A minibinder against the strands of an HNH endonuclease

The target was an HNH endonuclease from Bacillota, possibly a single domain of it: MKPHTTKRNKNFYITDGDITYLMLKNHRFAIVNTADVELIKAYTWCIEGTGYVMSRTMGNAVKLHRIIMSANKDEFVDHIDGDPLNNVRNNLRICRKQQNEFNQKIRCDNTSGYKGVSLIKKTGKYRAYINKDGKRIELGVYPNAELAAKVYNQKARELFGEYARINSIGRD

The starting binder was an 82-residue minibinder: MLDLPSLDAAIRRLAGQFFSYLPEAAESPEEGEEVRRFLEANKDLSAEAFLEELRKFYRRSSGEFRSYLRFFIDLLERRLAR

Backbone model:
């Protein structure tokens, strides 16, 4: 069986400033940050039956919002507004199950759009942190989310090596 | 309220991107050239007049080509509603 032709690869991208529209079937589109397009263009995207944007281009099923947030196996990514087509980073947050006693709790980062970065609403600054062996390591407080995300990336490489799952922080 | 470049300039940028991809849906070079002629003939219209001409183009189109025109019409309608 021949592979699908590029004519059947239906992902067109229309960029309007910081927002890019990812064309999907039936007149629908997903919304992403323009800075994330280079990361996701390697995939062919579609909508699965539950409404999530998904790809099998790499052999296994992956979900768009998980790729954007660099989620690992113990993390899931939540759409804050409940719309699985809205995949701008400000609409995404990392959540984890946390087991205690007889209960399973779900803990979600405050929104920042970056792994290991949370907004401190009181000050408007951003906390960077990283989890290792069930322990949270604080990495400091920074004036913007991108700086905190770079700090997270550096520490993740130190702790987990050059293949650590890190934030994608635009080309600049 | 002031827009990000004029609305017509923003529409032209979006149209340029969209019409650069439309030949992927076209079955022939003639269809791709018809798209280019449509854009050139209508480039000086107001955004709303352009949208109306685009709706006419949509109504006479078929297949996946029509689906891409529907997407762009929906995008423009959202921009004009702002």
């Amino acid at each position: 069986m021949k592979p699908h032709t590029t004519k059947r690869n239906k992902n067109f991208y229309i960029t309007d400033g910081d927002i890019t529209y990812l064309m999907l079937k039936n007149h629908r589109f997903a919304i992403v940050n323009t800075a994330d397009v280079e990361l996701i263009k390697a995939y062919t995207w579609c909508i699965e039956g539950t409404g999530y944007v998904m790809s099998r281009t790499m052999g296994n099923a992956v979900k768009l919002h998980r790729i954007i947030m660099s989620a690992n196996k113990d993390e899931f990514v939540d759409h804050i507004d409940g719309d699985p087509l809205n995949n701008v980073r400000n609409n995404l947050r990392i959540c984890r199950k946390q087991q205690n006693e007889f209960n399973q709790k779900i803990r979600c980062d405050n929104t920042s759009g970056y792994k290991g970065v949370s907004l401190i609403k009181k000050t408007g600054k951003y906390r960077a942190y990283i989890n290792k062996d069930g322990k949270r390591i604080e990495l400091g407080v920074y004036p913007n989310a991108e700086l905190a995300a770079k700090v997270y990336n550096q520490k993740a490489r130190e702790l987990f090596g050059e293949y650590a799952r890190i934030n994608s922080i635009g080309r600049d | 309220m002031l827009d990000l470049p004029s609305l017509d300039a923003a529409i032209r940028r979006l149209a340029g991107q969209f019409f650069s991809y439309l030949p992927e849906a076209a079955e022939s070079p003639e269809e791709g050239e018809e798209v280019r002629r449509f854009l050139e003939a209508n480039k000086d219209l107001s955004a709303e007049a352009f949208l109306e001409e685009l709706r006419k183009f949509y109504r006479r189109s078929s297949g996946e080509f029509r689906s891409y025109l529907r997407f762009f019409i929906d995008l423009l309608e959202r921009r004009l509603a702002r």

The site lay on strands of the target, with hydrophobic side chains such as Phe12, Ile14, Tyr21, Met23 and Phe29, acidic Asp16, and His27 in an adjoining loop. The binder faced it with helices 1 and 4. Computation, rather than measurement, supplied every structure and every verdict on whether an edit helped binding, hurt it or left it alone. Each trial was compared with the template, the best design up to that point.

The first trial, R79N in helix 4, was predicted to leave binding about unchanged. The binder's Arg79 had packed against the target's Asp16 and formed a salt bridge with it. Asparagine offered a hydrogen bond instead, while the binder's Phe71 lost contact with target Ile14. A neutral polar partner apparently sufficed for Asp16, but Arg79 stayed in the template.

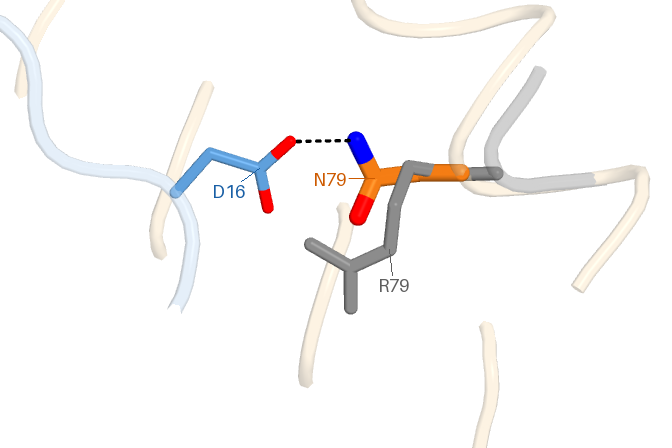
R79N beside target Asp16, with the old binder laid onto the new pose; in close-ups the old side chain is gray, the new one orange and the target's residues blue. Here and below, any dashes link polar atoms that lie close in one sampled model; the text goes by what most predictions agree on, which may be fewer bonds.

S67T, also in helix 4, was computed to be neutral. Serine had only grazed the target's His27, whereas threonine, with its extra methyl group, rested against Asn26 and His27. The added contact brought no evident gain, and serine was kept.

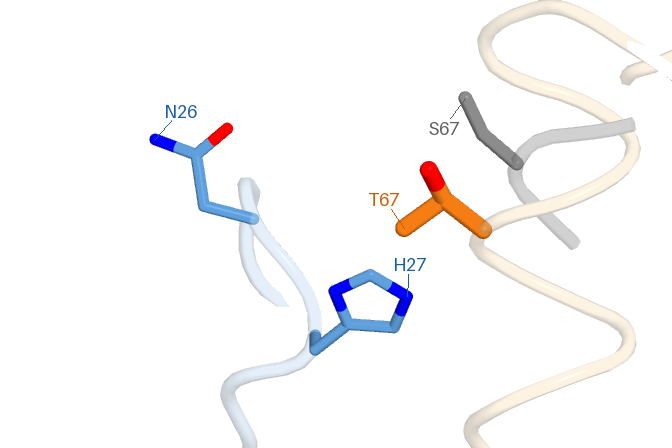
S67T near target Asn26 and His27.

Together, L14V, A26V and E27Q were predicted to weaken binding. Leu14 in helix 1 had lain against the target's Asp16, and the binder's loop residues Ala26 and Glu27 had just brushed target Lys7. The variant could not be placed reliably. Valine is shorter than leucine and less suited to a helix, but any of the edits could have been responsible.

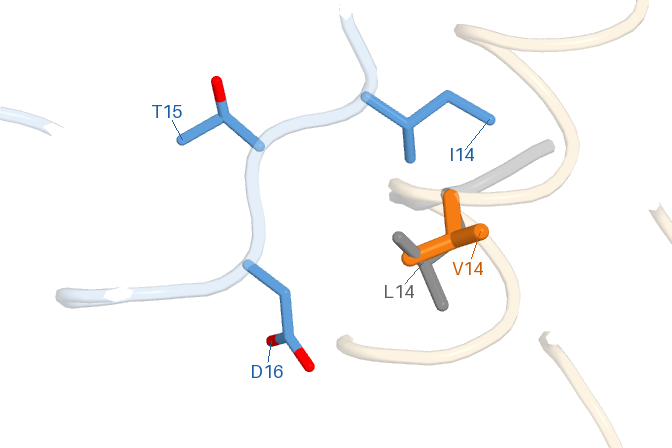
L14V with target Ile14, Thr15 and Asp16.

On its own, L14E was computed to be unfavorable, again with no dependable binding mode. It put a negative charge where leucine had touched the target's Asp16, so repulsion and the loss of a nonpolar surface were both plausible causes.

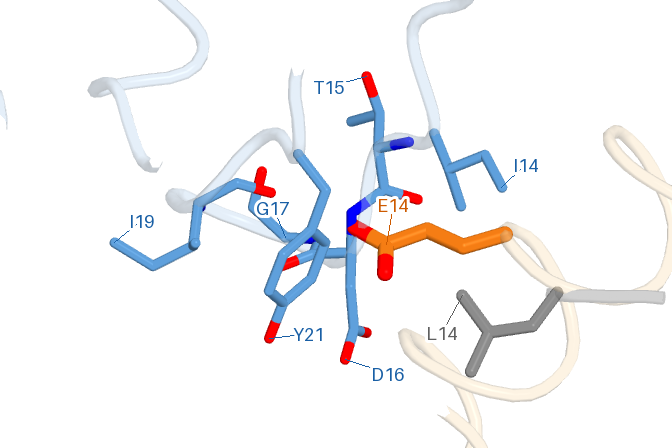
L14E laid onto the earlier pose, near target Ile14, Asp16, Ile19 and Tyr21.

The combination of A26D, F71A and L75Y was predicted to weaken binding and left the pose uncertain. In helix 4, Phe71 had covered the target's Ile14, Met23 and Phe29, and Leu75 had met Tyr21. Alanine may have left a hollow and tyrosine may have crowded its neighbors, though neither effect could be separated from the new charge in the loop.

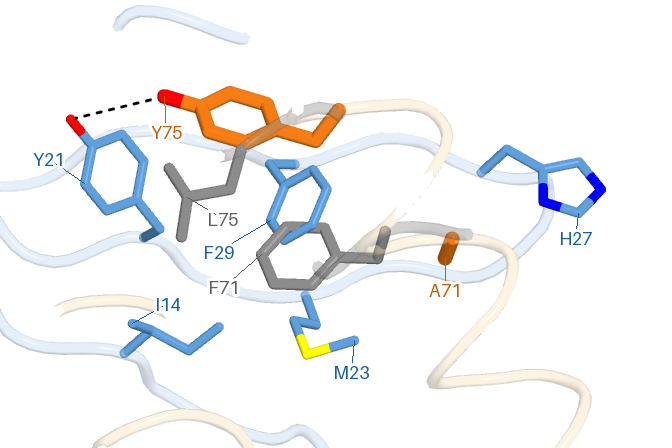
F71A and L75Y facing target Ile14, Tyr21, Met23, His27 and Phe29.

Y21W, in helix 1, was computed to be strongly favorable. The binder's tyrosine had packed on target Phe12, and tryptophan reached both Phe12 and Met23. The pose shifted, bringing the binder's Phe71 against Phe12 and His27, and its Phe72 against Ile14. The larger ring seemed to fill out the hydrophobic interface and seat helix 4 better. This design became the template.

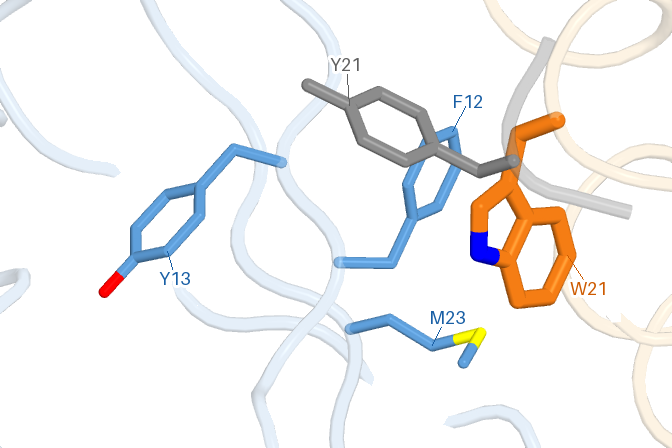
Y21W with target Phe12, Tyr13 and Met23.

With L75P, binding was predicted to weaken sharply. Leu75 had sat against the target's Ile14 and Tyr21, and the proline variant had no credible placement. Proline lacks the backbone NH that a helix uses for hydrogen bonding, so it probably distorted helix 4.

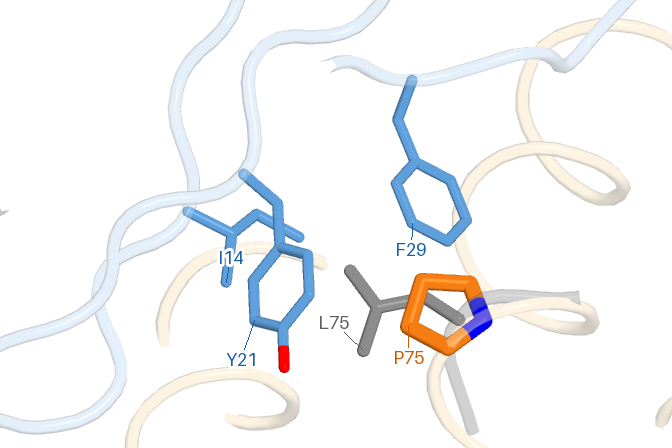
L75P laid onto the earlier pose, beside target Ile14, Tyr21 and Phe29.

L14A, E64K and F71L were jointly computed to be very unfavorable, and no trustworthy pose emerged. The binder's Glu64 had made no lasting contact, but Leu14 had touched target Asp16, and Phe71 had spanned Phe12, Ile14, Met23, His27 and Phe29. Shrinking both interface side chains at once likely removed too much packing.

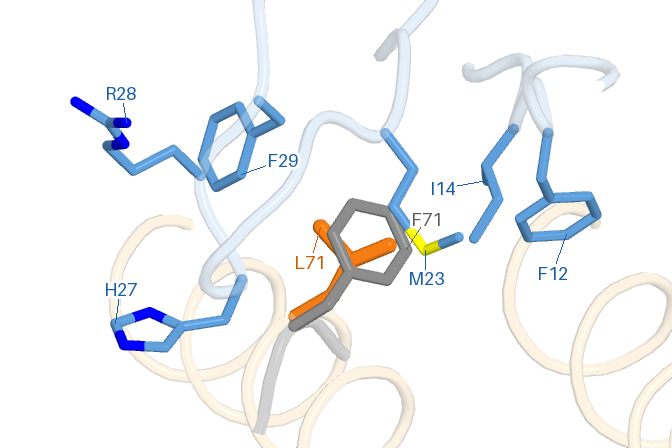
F71L laid onto the earlier pose, among target Phe12, Ile14, Met23, His27 and Phe29.

Next came E64K, R70I and R78K, all in helix 4, which were predicted to weaken binding. Position 64 stayed clear of the target, isoleucine lay on His27 as Arg70 had, and lysine lay on Phe29 as Arg78 had. The contacts did not account for the loss.

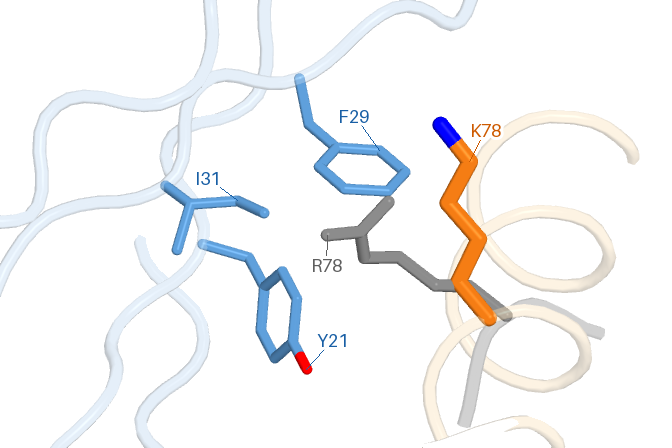
R78K near target Tyr21, Phe29 and Ile31.

A25E, F71W and R78Y were computed to be favorable as a group. In helix 1, Glu25 reached the target's Lys7, which alanine had not steadily touched. Trp71 kept the phenylalanine's partners and added a hydrogen bond to the backbone of target Arg28, something a phenyl ring cannot donate. Tyr78 extended the arginine's contact with Phe29 to Tyr21 and Ile31. Broader aromatic coverage plausibly helped, although no edit was isolated. All three entered the template.

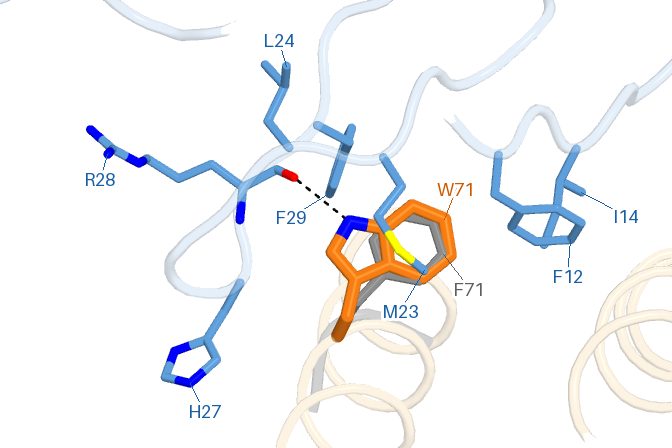
F71W amid target Phe12, Ile14, Met23, His27, Arg28 and Phe29.

For L14D, E24D and R79H, the prediction was much weaker binding, without a reliable pose. Leu14 had packed on the target's Ile14 and Asp16, Glu24 in helix 1 had made a backbone hydrogen bond with Lys7, and Arg79 had paired with Asp16. An acid at position 14 echoed L14E, and losing the nearby positive charge may have compounded the problem.

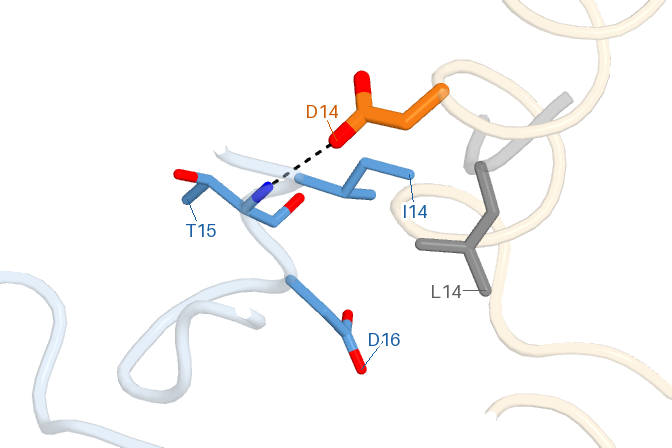
L14D with target Ile14, Thr15 and Asp16.

The single loop edit E27I was computed to be unfavorable, although neither residue held a steady contact with the target. Elsewhere, the binder's Trp21 and Tyr68 left Met23 and its Arg70 left His27, while Trp71, Leu75 and Arg82 gained contacts. The effect was presumably indirect, perhaps through the shape of the loop.

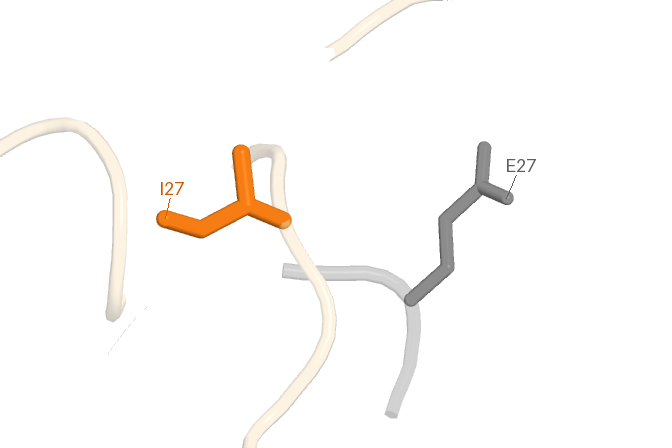
E27I, with the old binder laid onto the new pose and no target residue close enough to draw.

E25P, E27L and D74E were predicted to weaken binding. Proline gave up the contact of Glu25 with target Lys7, position 27 remained off the interface, and glutamate at 74 skimmed His27 and Phe29 just as aspartate had. Despite some new contacts elsewhere, Trp21 and Tyr68 again parted from the target's Met23. That resembled E27I, though the cause here was not isolated.

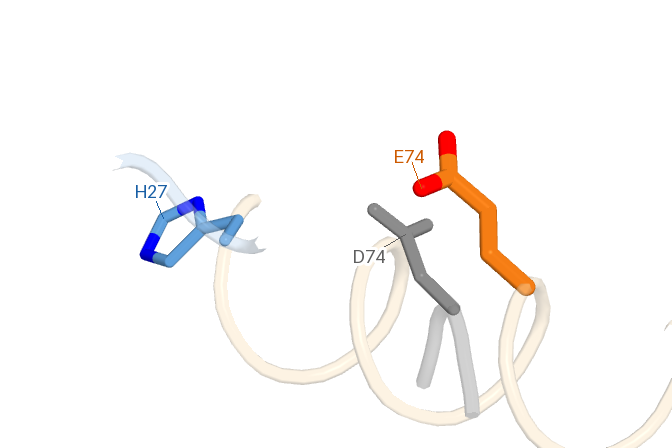
D74E beside target His27.

The trial of L14M, D74N and L75V was computed to be favorable. Flexible, nonpolar Met14 kept leucine's contacts with the target's Ile14 and Asp16 and also reached Tyr21. Asn74 hydrogen-bonded to the backbone of His27, which aspartate had hardly touched, and Val75 retained leucine's packing on Tyr21 and Phe29. The binder also gained hydrogen bonds from Ser67 to His27 and from Arg82 to Tyr21, and its Trp71 met Tyr21. The edits shared the credit and were carried forward together.

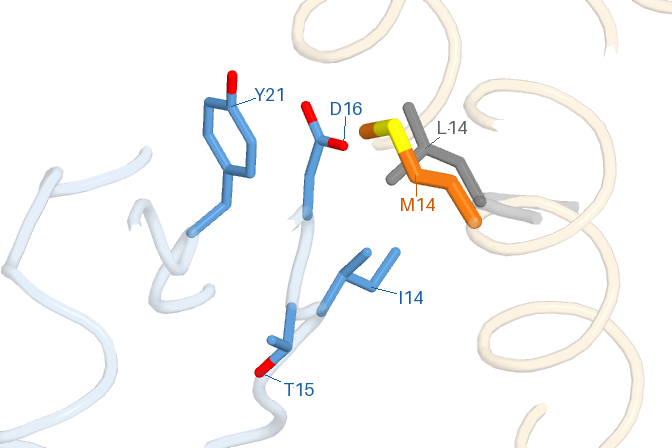
L14M with target Ile14, Thr15, Asp16 and Tyr21.

M14N, Y78F and R82W were predicted to weaken binding greatly. Asn14 lost methionine's steady contacts, Phe78 held the target's Phe29 and Ile31 but not Tyr21, and Trp82, near the binder's end, gave up the hydrogen bond to Tyr21. The pose moved, and the binder's Gln17 let go of Ile14 and Thr15. Every edited position had lost its hold on Tyr21, which may explain the size of the drop.

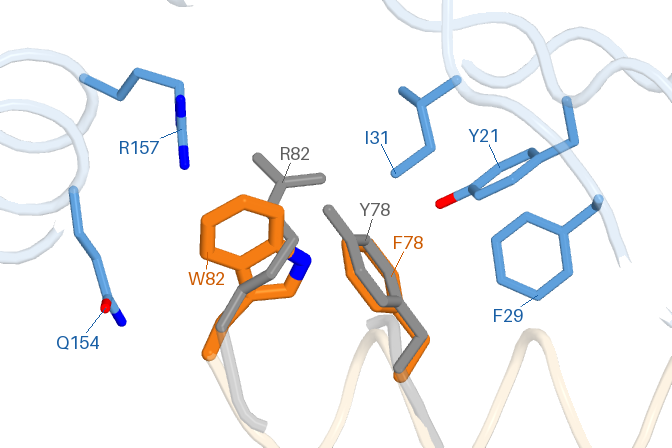
Y78F and R82W, with the old binder laid onto the new pose, near target Tyr21, Phe29, Ile31, Gln154 and Arg157.

Y68F, in helix 4, was computed to make little difference. Both rings packed on the target's Met23, suggesting that the hydroxyl contributed little. The template kept its tyrosine.

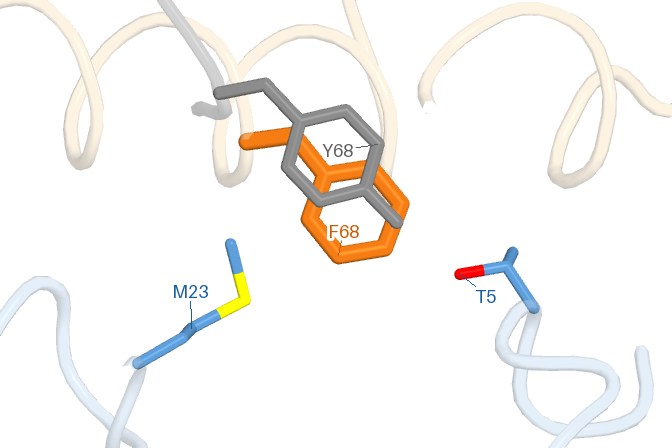
Y68F near target Thr5 and Met23.

The best design overall carried L14M, Y21W, A25E, F71W, D74N, L75V and R78Y. It had a confidently modelled interface and was predicted to bind far better than the starting design: MLDLPSLDAAIRRMAGQFFSWLPEEAESPEEGEEVRRFLEANKDLSAEAFLEELRKFYRRSSGEFRSYLRWFINVLEYRLAR

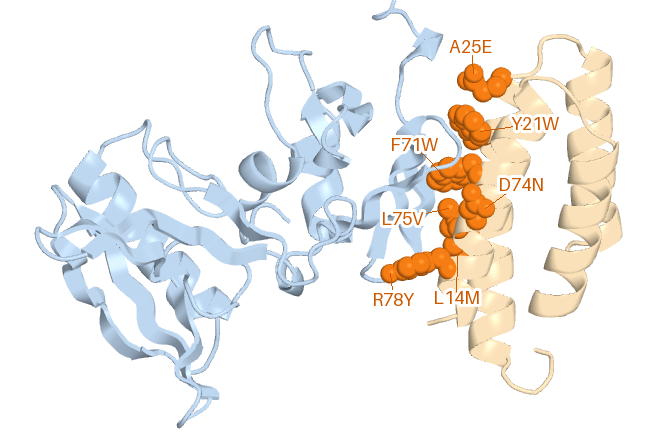
The final complex, with the target pale blue, the binder pale orange and side chains that differ from the start as orange spheres.

For this target, the predictions favored broad aromatic coverage of the hydrophobic strands. Tryptophan at binder position 21, over Phe12 and Met23, had the clearest support, since it was tested alone. The best design paired it with tryptophan at 71, spanning the patch and bonding to the Arg28 backbone, and tyrosine at 78, over Tyr21, Phe29 and Ile31. Around these lay phenylalanines at 18 and 72 on Ile14, and a ring at 68 on Met23, where tyrosine and phenylalanine served alike. Position 14 did best with a long nonpolar side chain such as methionine, and 75 accommodated leucine or valine.

At the rim, the favored design used polar partners: Gln17 and Asn74 for the backbones of the target's Thr15 and His27, Ser67 for His27, Arg82 for Tyr21, and arginine at 79 for Asp16, where asparagine was also tolerated. The predictions argued against an acid at binder position 14, proline at 75 and isoleucine in place of Glu27. On the weaker evidence of combined edits, they also discouraged smaller side chains at 14 and 71, and changes that abandoned the target's Tyr21.